Researcher: The nanobody covers a largely hydrophobic helical surface and a neighbouring strand on its target, an anti-sigma factor antagonist.

The target sequence is: MSPLNITTRDAGTGPVLEISGELDYANVSALQKRLDGLTLRQGQRLVLDMRGLEFCDSSGITALLAARGRAEAVQAEIALAAVPANTLRVLRIVGLDQIFTIHPDSETATRP

The starting nanobody is: EVQLVESGGGLVQPGRSLTLSCAASGFLSSNALVTWYRQAPGKQRELVAFILGDYTYYADSVKGRFTISRDNAKNSIYLQMNSLRPEDTALYYCAAVNIKISLDPPPEEYWGQGTQVTVSS

Computed backbone of the complex, before any changes:
Amino acid sequence: MSPLNITTRDAGTGPVLEISGELDYANVSALQKRLDGLTLRQGQRLVLDMRGLEFCDSSGITALLAARGRAEAVQAEIALAAVPANTLRVLRIVGLDQIFTIHPDSETATRP
Amino acid sequence: EVQLVESGGGLVQPGRSLTLSCAASGFLSSNALVTWYRQAPGKQRELVAFILGDYTYYADSVKGRFTISRDNAKNSIYLQMNSLRPEDTALYYCAAVNIKISLDPPPEEYWGQGTQVTVSS
């Protein structure tokens, strides 16, 4: 499948990371590096746009949890956007939908 | 094929402890995501805790009182429940997913039938 690609854009509410391709054990460090480089401030919202995500394993889910921890550490919000159906099903089975705000797309996720 | 069986529930007084176990009878990856849920009558199923590899998560209502752990040799997941309160009364379930999240095939989910925990004076 497609190699992992991460692009960052600034929305009025905060940064949006657009994640596409395969997110797995072999490449999850690239996402962690992008998160380490973000400027995220209290009151902002970090959005992970997953529209282009083709594959995600347990390392990918751990990276989502790490992103949540970073947002909490600075009293910022986090949301997931456009989560693919199979990934969303897994999140719901294990209760992660109860700890992440999930929007159908990044347009909705970036509304004030 | 994985089957999950919960055990360890019972009736206890407030302030006491219980250990729940979730035993898997079949292959469960050491990287499987395993969640303890609880459901009280008339309420929605509530996430209590989950374990994913070395990562653990606890709902705010149980932080500091409950501990989740995994014993891969016994193919079992445990929930140690200390300082139990009447509001912890619920049917406790475990659920598991062997995570390879892909479009094809979808990951298989497994659920237990639950074990009742009742906390009352």

Modeller: All structures and outcomes here are computed, and none has been checked by experiment. Numbering is sequential along each chain, with no antibody scheme. Each step modifies the parent sequence, meaning the best design so far.

Researcher: What does P105Y do in the binder's CDR3?

Modeller: It gives a large predicted gain and is kept. Proline has no steady contact, whereas tyrosine's backbone hydrogen-bonds to target N86. Binder K100 and L103 also gain contacts with target F55 and E54, suggesting that the loop settles differently.

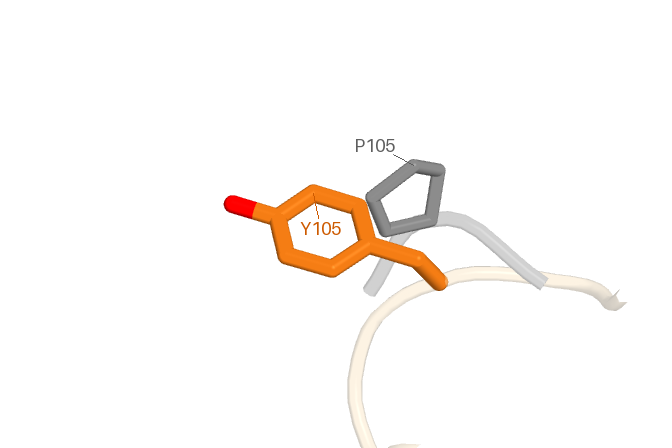
P105Y is shown with the old side chain gray and the new orange; target residues, blue in other close-ups, are too distant to appear. Each close-up shows one of several predicted models, with close polar atoms joined by dashes; the text follows the consensus of the predictions, so the two can differ.

Researcher: What about L33M in CDR1 with V97M in CDR3?

Modeller: The pair scores far below the parent sequence. M33 adds target L96 to its V94 contact, and M97 still touches target V90, I93 and V94. These contacts do not explain the loss.

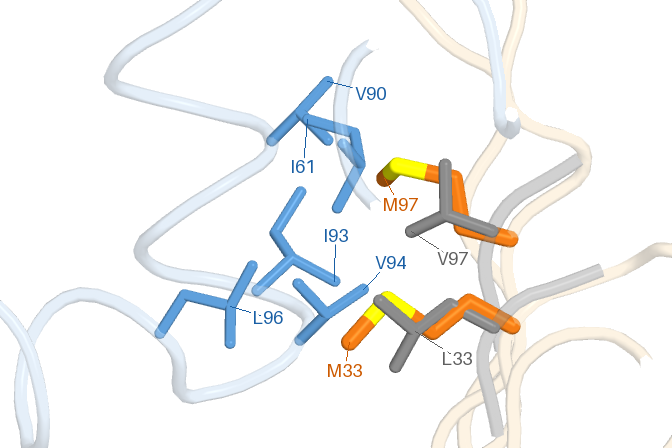
L33M and V97M are shown with target I61, V90, I93, V94 and L96.

Researcher: And N31L, L33I, Y55L and V97I together?

Modeller: Predicted binding is greatly reduced. In CDR2, position 55 trades target L65 for T62, and F50 loses target I99. Binder I97 loses target V94. Hydrophobic fit may suffer, but no substitution can be singled out.

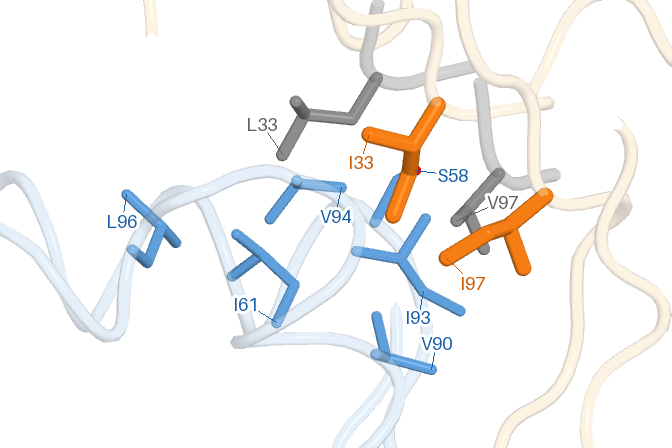
L33I and V97I appear beside target I61, V90, I93 and V94.

Researcher: What does V97M do alone?

Modeller: It is enough for a large predicted loss. Methionine keeps valine's partners, but binder T35 and Y37 lose hydrogen bonds to the target backbone at V94 and G95. The longer side chain may crowd this region.

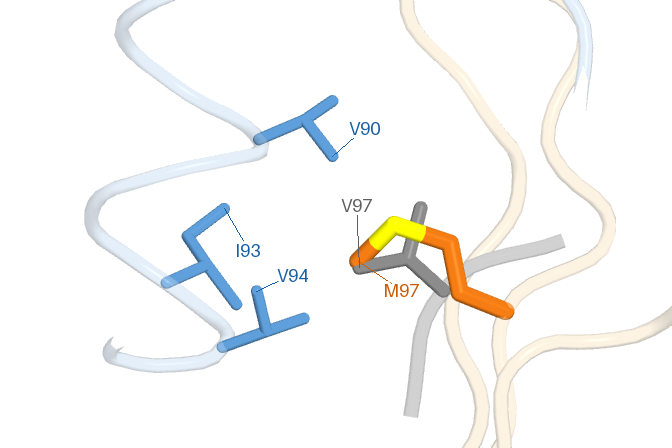
V97M is shown with target V90, I93 and V94.

Researcher: How does S102T fare in CDR3?

Modeller: It is predicted to be neutral, so serine stays. The backbone hydrogen bond to target N86 persists, and new contacts with target M1 and F55 bring no evident benefit.

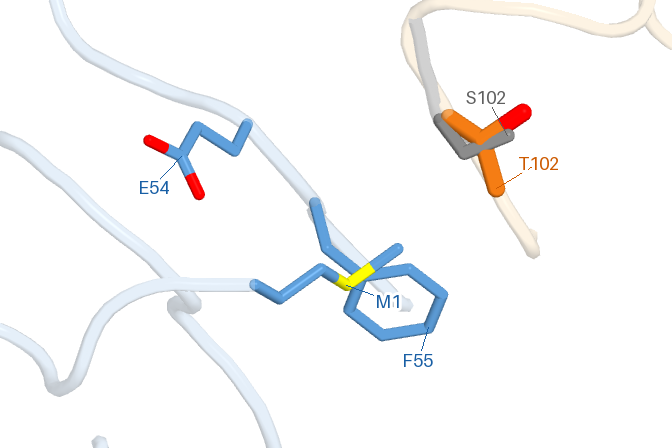
S102T appears with target M1, E54 and F55.

Researcher: And V97Y with P106S?

Modeller: This step is predicted to be strongly deleterious. S106 hydrogen-bonds to target R89, but Y97 loses target V90, and the same T35 and Y37 bonds disappear as with V97M alone. Bulk at binder position 97 again seems unwelcome.

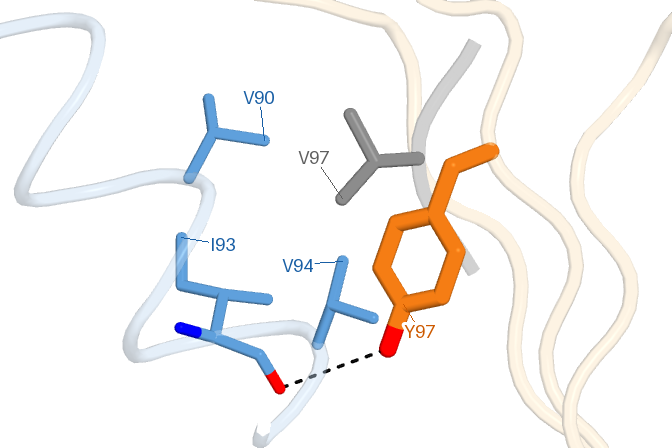
V97Y is drawn beside target V90, I93 and V94.

Researcher: What follows from L33Y, T35A, L52F and Y57F?

Modeller: A large predicted loss. F52 spreads across more of the target, and Y33 hydrogen-bonds to the backbone of target V94. However, alanine lacks the hydroxyl for T35's bond, and framework Y37 loses its bonds to target I93 and G95. Extra aromatic contact apparently cannot compensate.

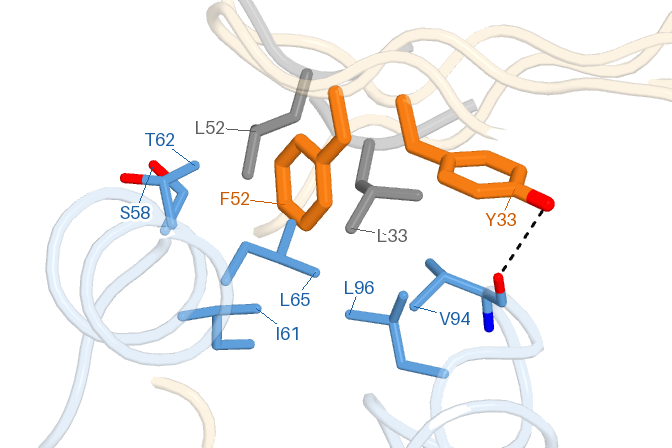
L33Y and L52F are shown with target S58, I61, L65, V94 and L96.

Researcher: What about S30P, L33M, L52I and K100R?

Modeller: Predicted binding improves, and all four enter the parent sequence. M33 reaches target L96 as well as V94, while I52 in CDR2 touches target S58 as well as I61. R100 retains target F55, and P30 makes no steady contact. Fuller packing is a plausible cause, though the credit belongs to the group.

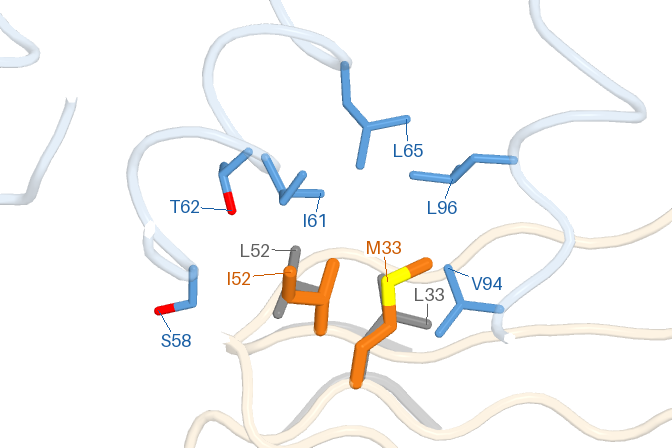
L33M and L52I appear with target S58, I61, V94 and L96.

Researcher: And I52L, R100G, L103A and E109L?

Modeller: They score far below the parent sequence. L52 loses target S58, the shortened CDR3 residues give up their hold on target F55 and E54, and L109 cannot form glutamate's salt bridge with target R89. Any of these could contribute.

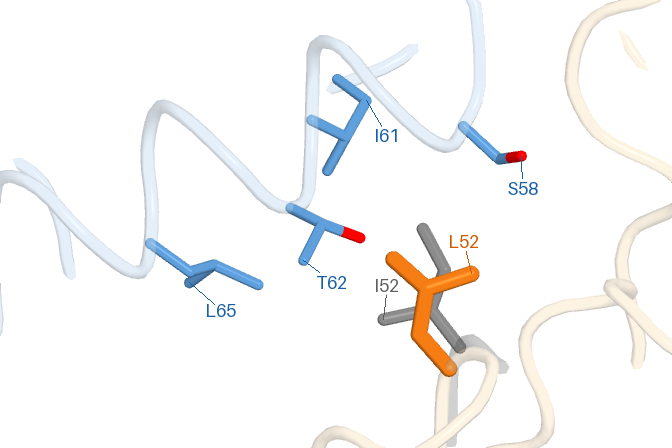
I52L is shown with target S58, I61, T62 and L65.

Researcher: What happens with N31T, V97Y, R100S and I101F?

Modeller: Predicted binding falls sharply, and the nanobody shifts on the target. I101 pairs backbone to backbone with target C56 and nestles against N86, T87 and V90; phenylalanine instead meets target Y25. Binder Y97 retains only target V94, and S100 loses target F55. The rings may be too large for the original arrangement.

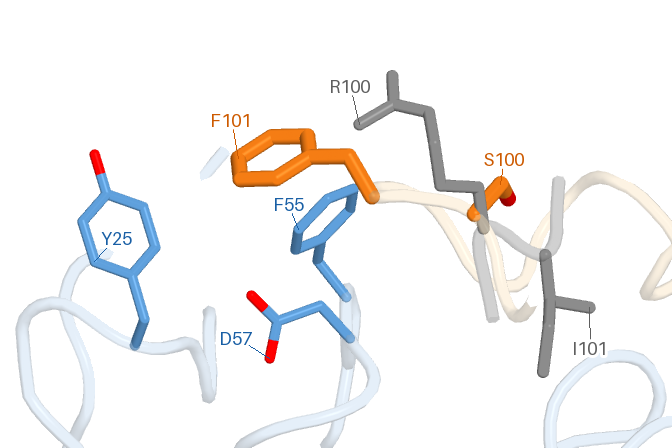
I101F and R100S appear with target Y25, F55 and D57, with the old binder overlaid on the new pose.

Researcher: What does E109L do by itself?

Modeller: It causes a large predicted loss. Leucine still touches target I93, but the salt bridge to target R89 vanishes, as does binder V97's contact with I93. This points to glutamate's charge as valuable.

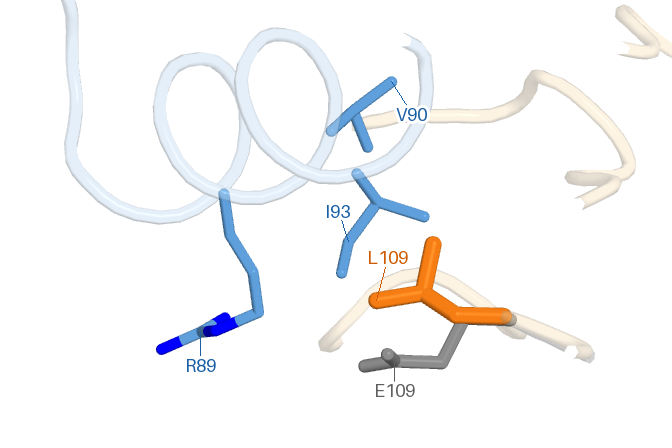
E109L is drawn with target R89, V90 and I93.

Researcher: How about N31S with P106V?

Modeller: The pair is predicted to be beneficial and is carried forward. Both old residues only graze the target; now S31 hydrogen-bonds to target S58 and V106 rests against target N86. These additions may outweigh lost contacts, including Y105's backbone bond to target N86.

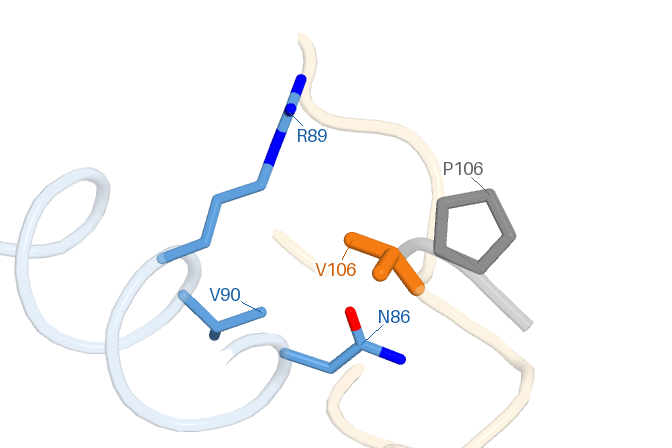
P106V appears beside target N86, R89 and V90.

Researcher: And I52L, N98Q, L103S and E109Q?

Modeller: Predicted binding is reduced. S103 loses packing and backbone pairing with target E54, and uncharged Q109 loses the salt bridge to target R89. Those losses probably outweigh L52's added contact with target T62. Position 98 has no steady partner either way.

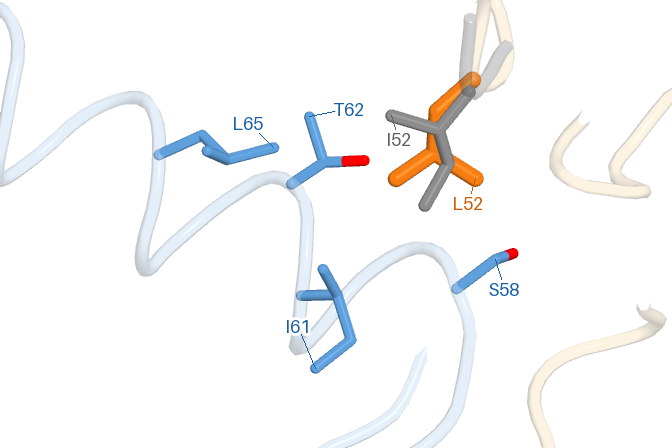
I52L is shown beside target S58, I61, T62 and L65.

Researcher: What comes of M33F, Y57L, I99S and R100M?

Modeller: The step scores far below the parent sequence. F33 reaches target S58, I61 and V90 but leaves L96, while binder S99 loses isoleucine's contacts with target D57 and S58. The ring may be a poor replacement for that packing, though neither effect is isolated.

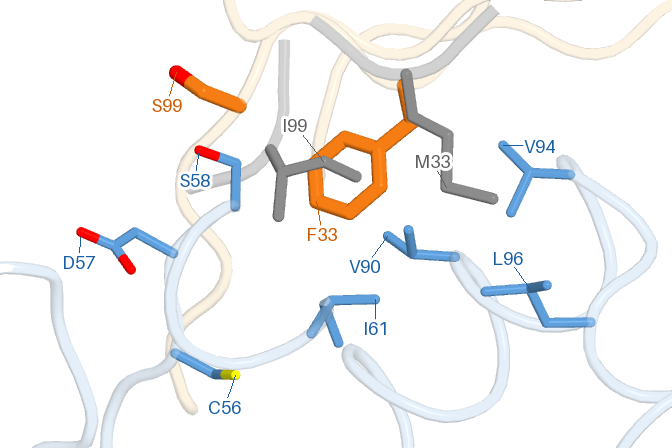
M33F and I99S appear with target D57, S58, I61, V90, V94 and L96.

Researcher: What about Y105F?

Modeller: Predicted binding is essentially unchanged, and tyrosine stays. Either residue only brushes target N86, so the hydroxyl appears dispensable.

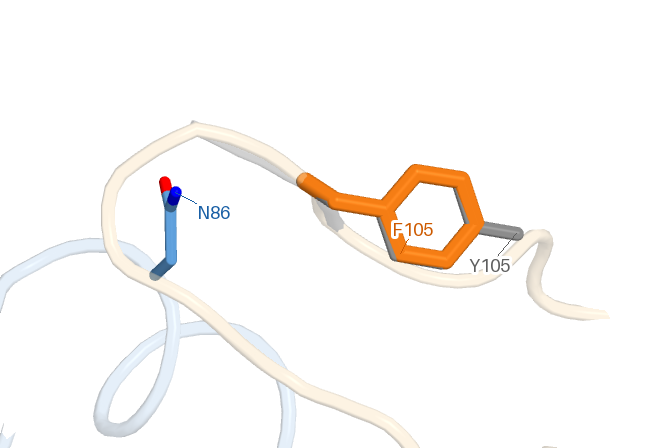
Y105F is shown with target N86.

Researcher: And S31R, I52E, Y55F and S102F?

Modeller: Together they are predicted to be deleterious. R31 switches its hydrogen bond from target S58 to S59, and F55 adds target T62. Binder E52 bonds to target S58 and T62 but leaves I61, while F102 loses the backbone bond to target N86. New polar contacts may not repay the lost packing and the cost of taking a charge out of water.

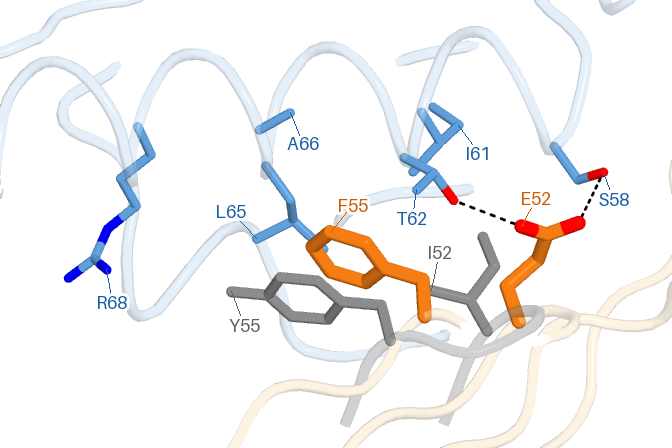
I52E and Y55F are drawn with target S58, I61, T62 and L65.

Researcher: What does S31G do?

Modeller: It scores about level with the parent sequence, which keeps serine. The hydrogen bond to target S58 disappears without evident cost, hinting that P106V matters more than N31S in their shared gain.

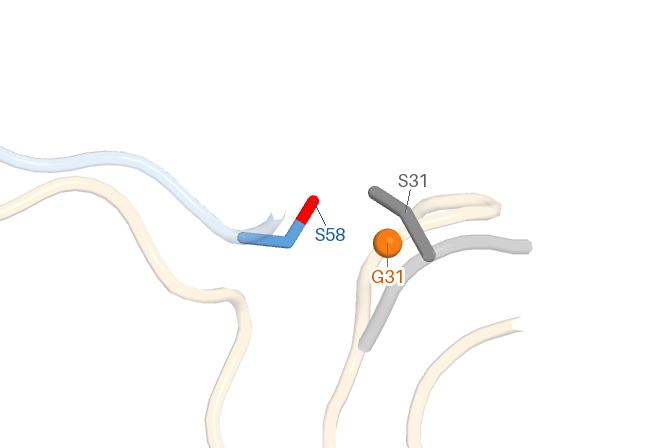
S31G appears beside target S58.

Researcher: How do T35I, F50L, S102K and V106T fare?

Modeller: They bring a large predicted loss. I35 cannot make threonine's hydrogen bond to target V94, the smaller L50 no longer reaches target I99, and T106 loses target N86. K102 adds target M1 and F55, contacts that also fail to help with S102T. The individual costs remain unresolved.

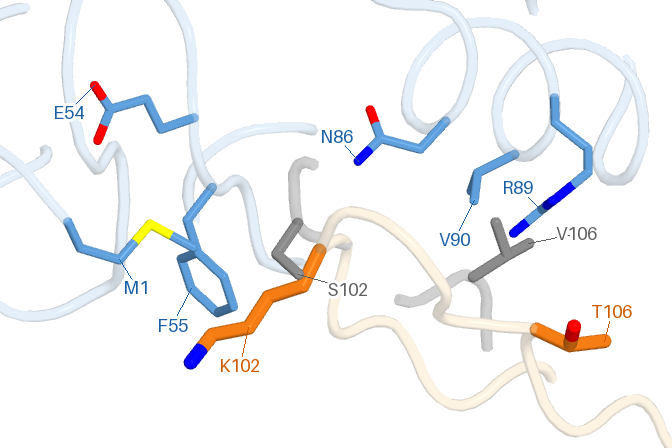
S102K and V106T are shown with target M1, F55, N86 and R89.

Researcher: Which design is best overall?

Modeller: The one carrying S30P, N31S, L33M, L52I, K100R, P105Y and P106V. It scores far above the start, and its interface is confidently predicted.

Its sequence is: EVQLVESGGGLVQPGRSLTLSCAASGFLSPSAMVTWYRQAPGKQRELVAFIIGDYTYYADSVKGRFTISRDNAKNSIYLQMNSLRPEDTALYYCAAVNIRISLDYVPEEYWGQGTQVTVSS

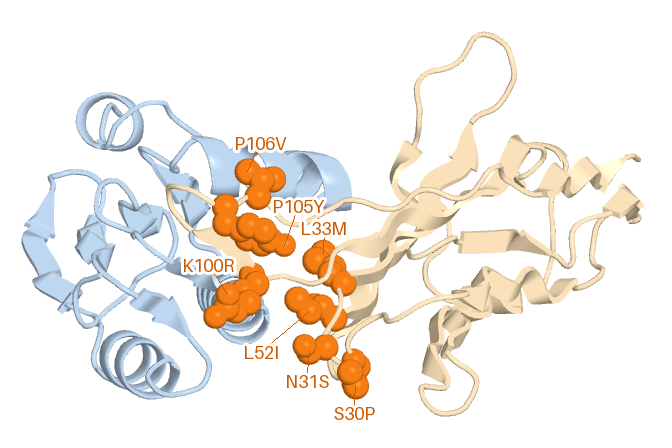
The final complex shows the target in pale blue, the binder in pale orange and side chains differing from the start as orange spheres.

Researcher: What does this target want from a binder?

Modeller: The predictions favor closely fitted hydrophobic side chains supported by polar anchors. Single substitutions give the clearest evidence: compact valine at binder position 97 against target I93 and V94, glutamate at 109 opposite target R89, and tyrosine or phenylalanine rather than proline at 105.

Combined steps suggest, less firmly, methionine at binder position 33, phenylalanine at 50, isoleucine at 52 and valine at 106 against the helices. They also favor aliphatic residues at binder positions 99, 101 and 103 along the target strand, and hydroxyls on binder T35 and Y37 to bond with the target backbone from I93 to G95.

Binder positions 31 and 102 tolerate the small alternatives tried. The predictions disfavor enlarging position 97, removing the charge at 109, and adding contacts at the expense of hydrogen bonds to the target backbone.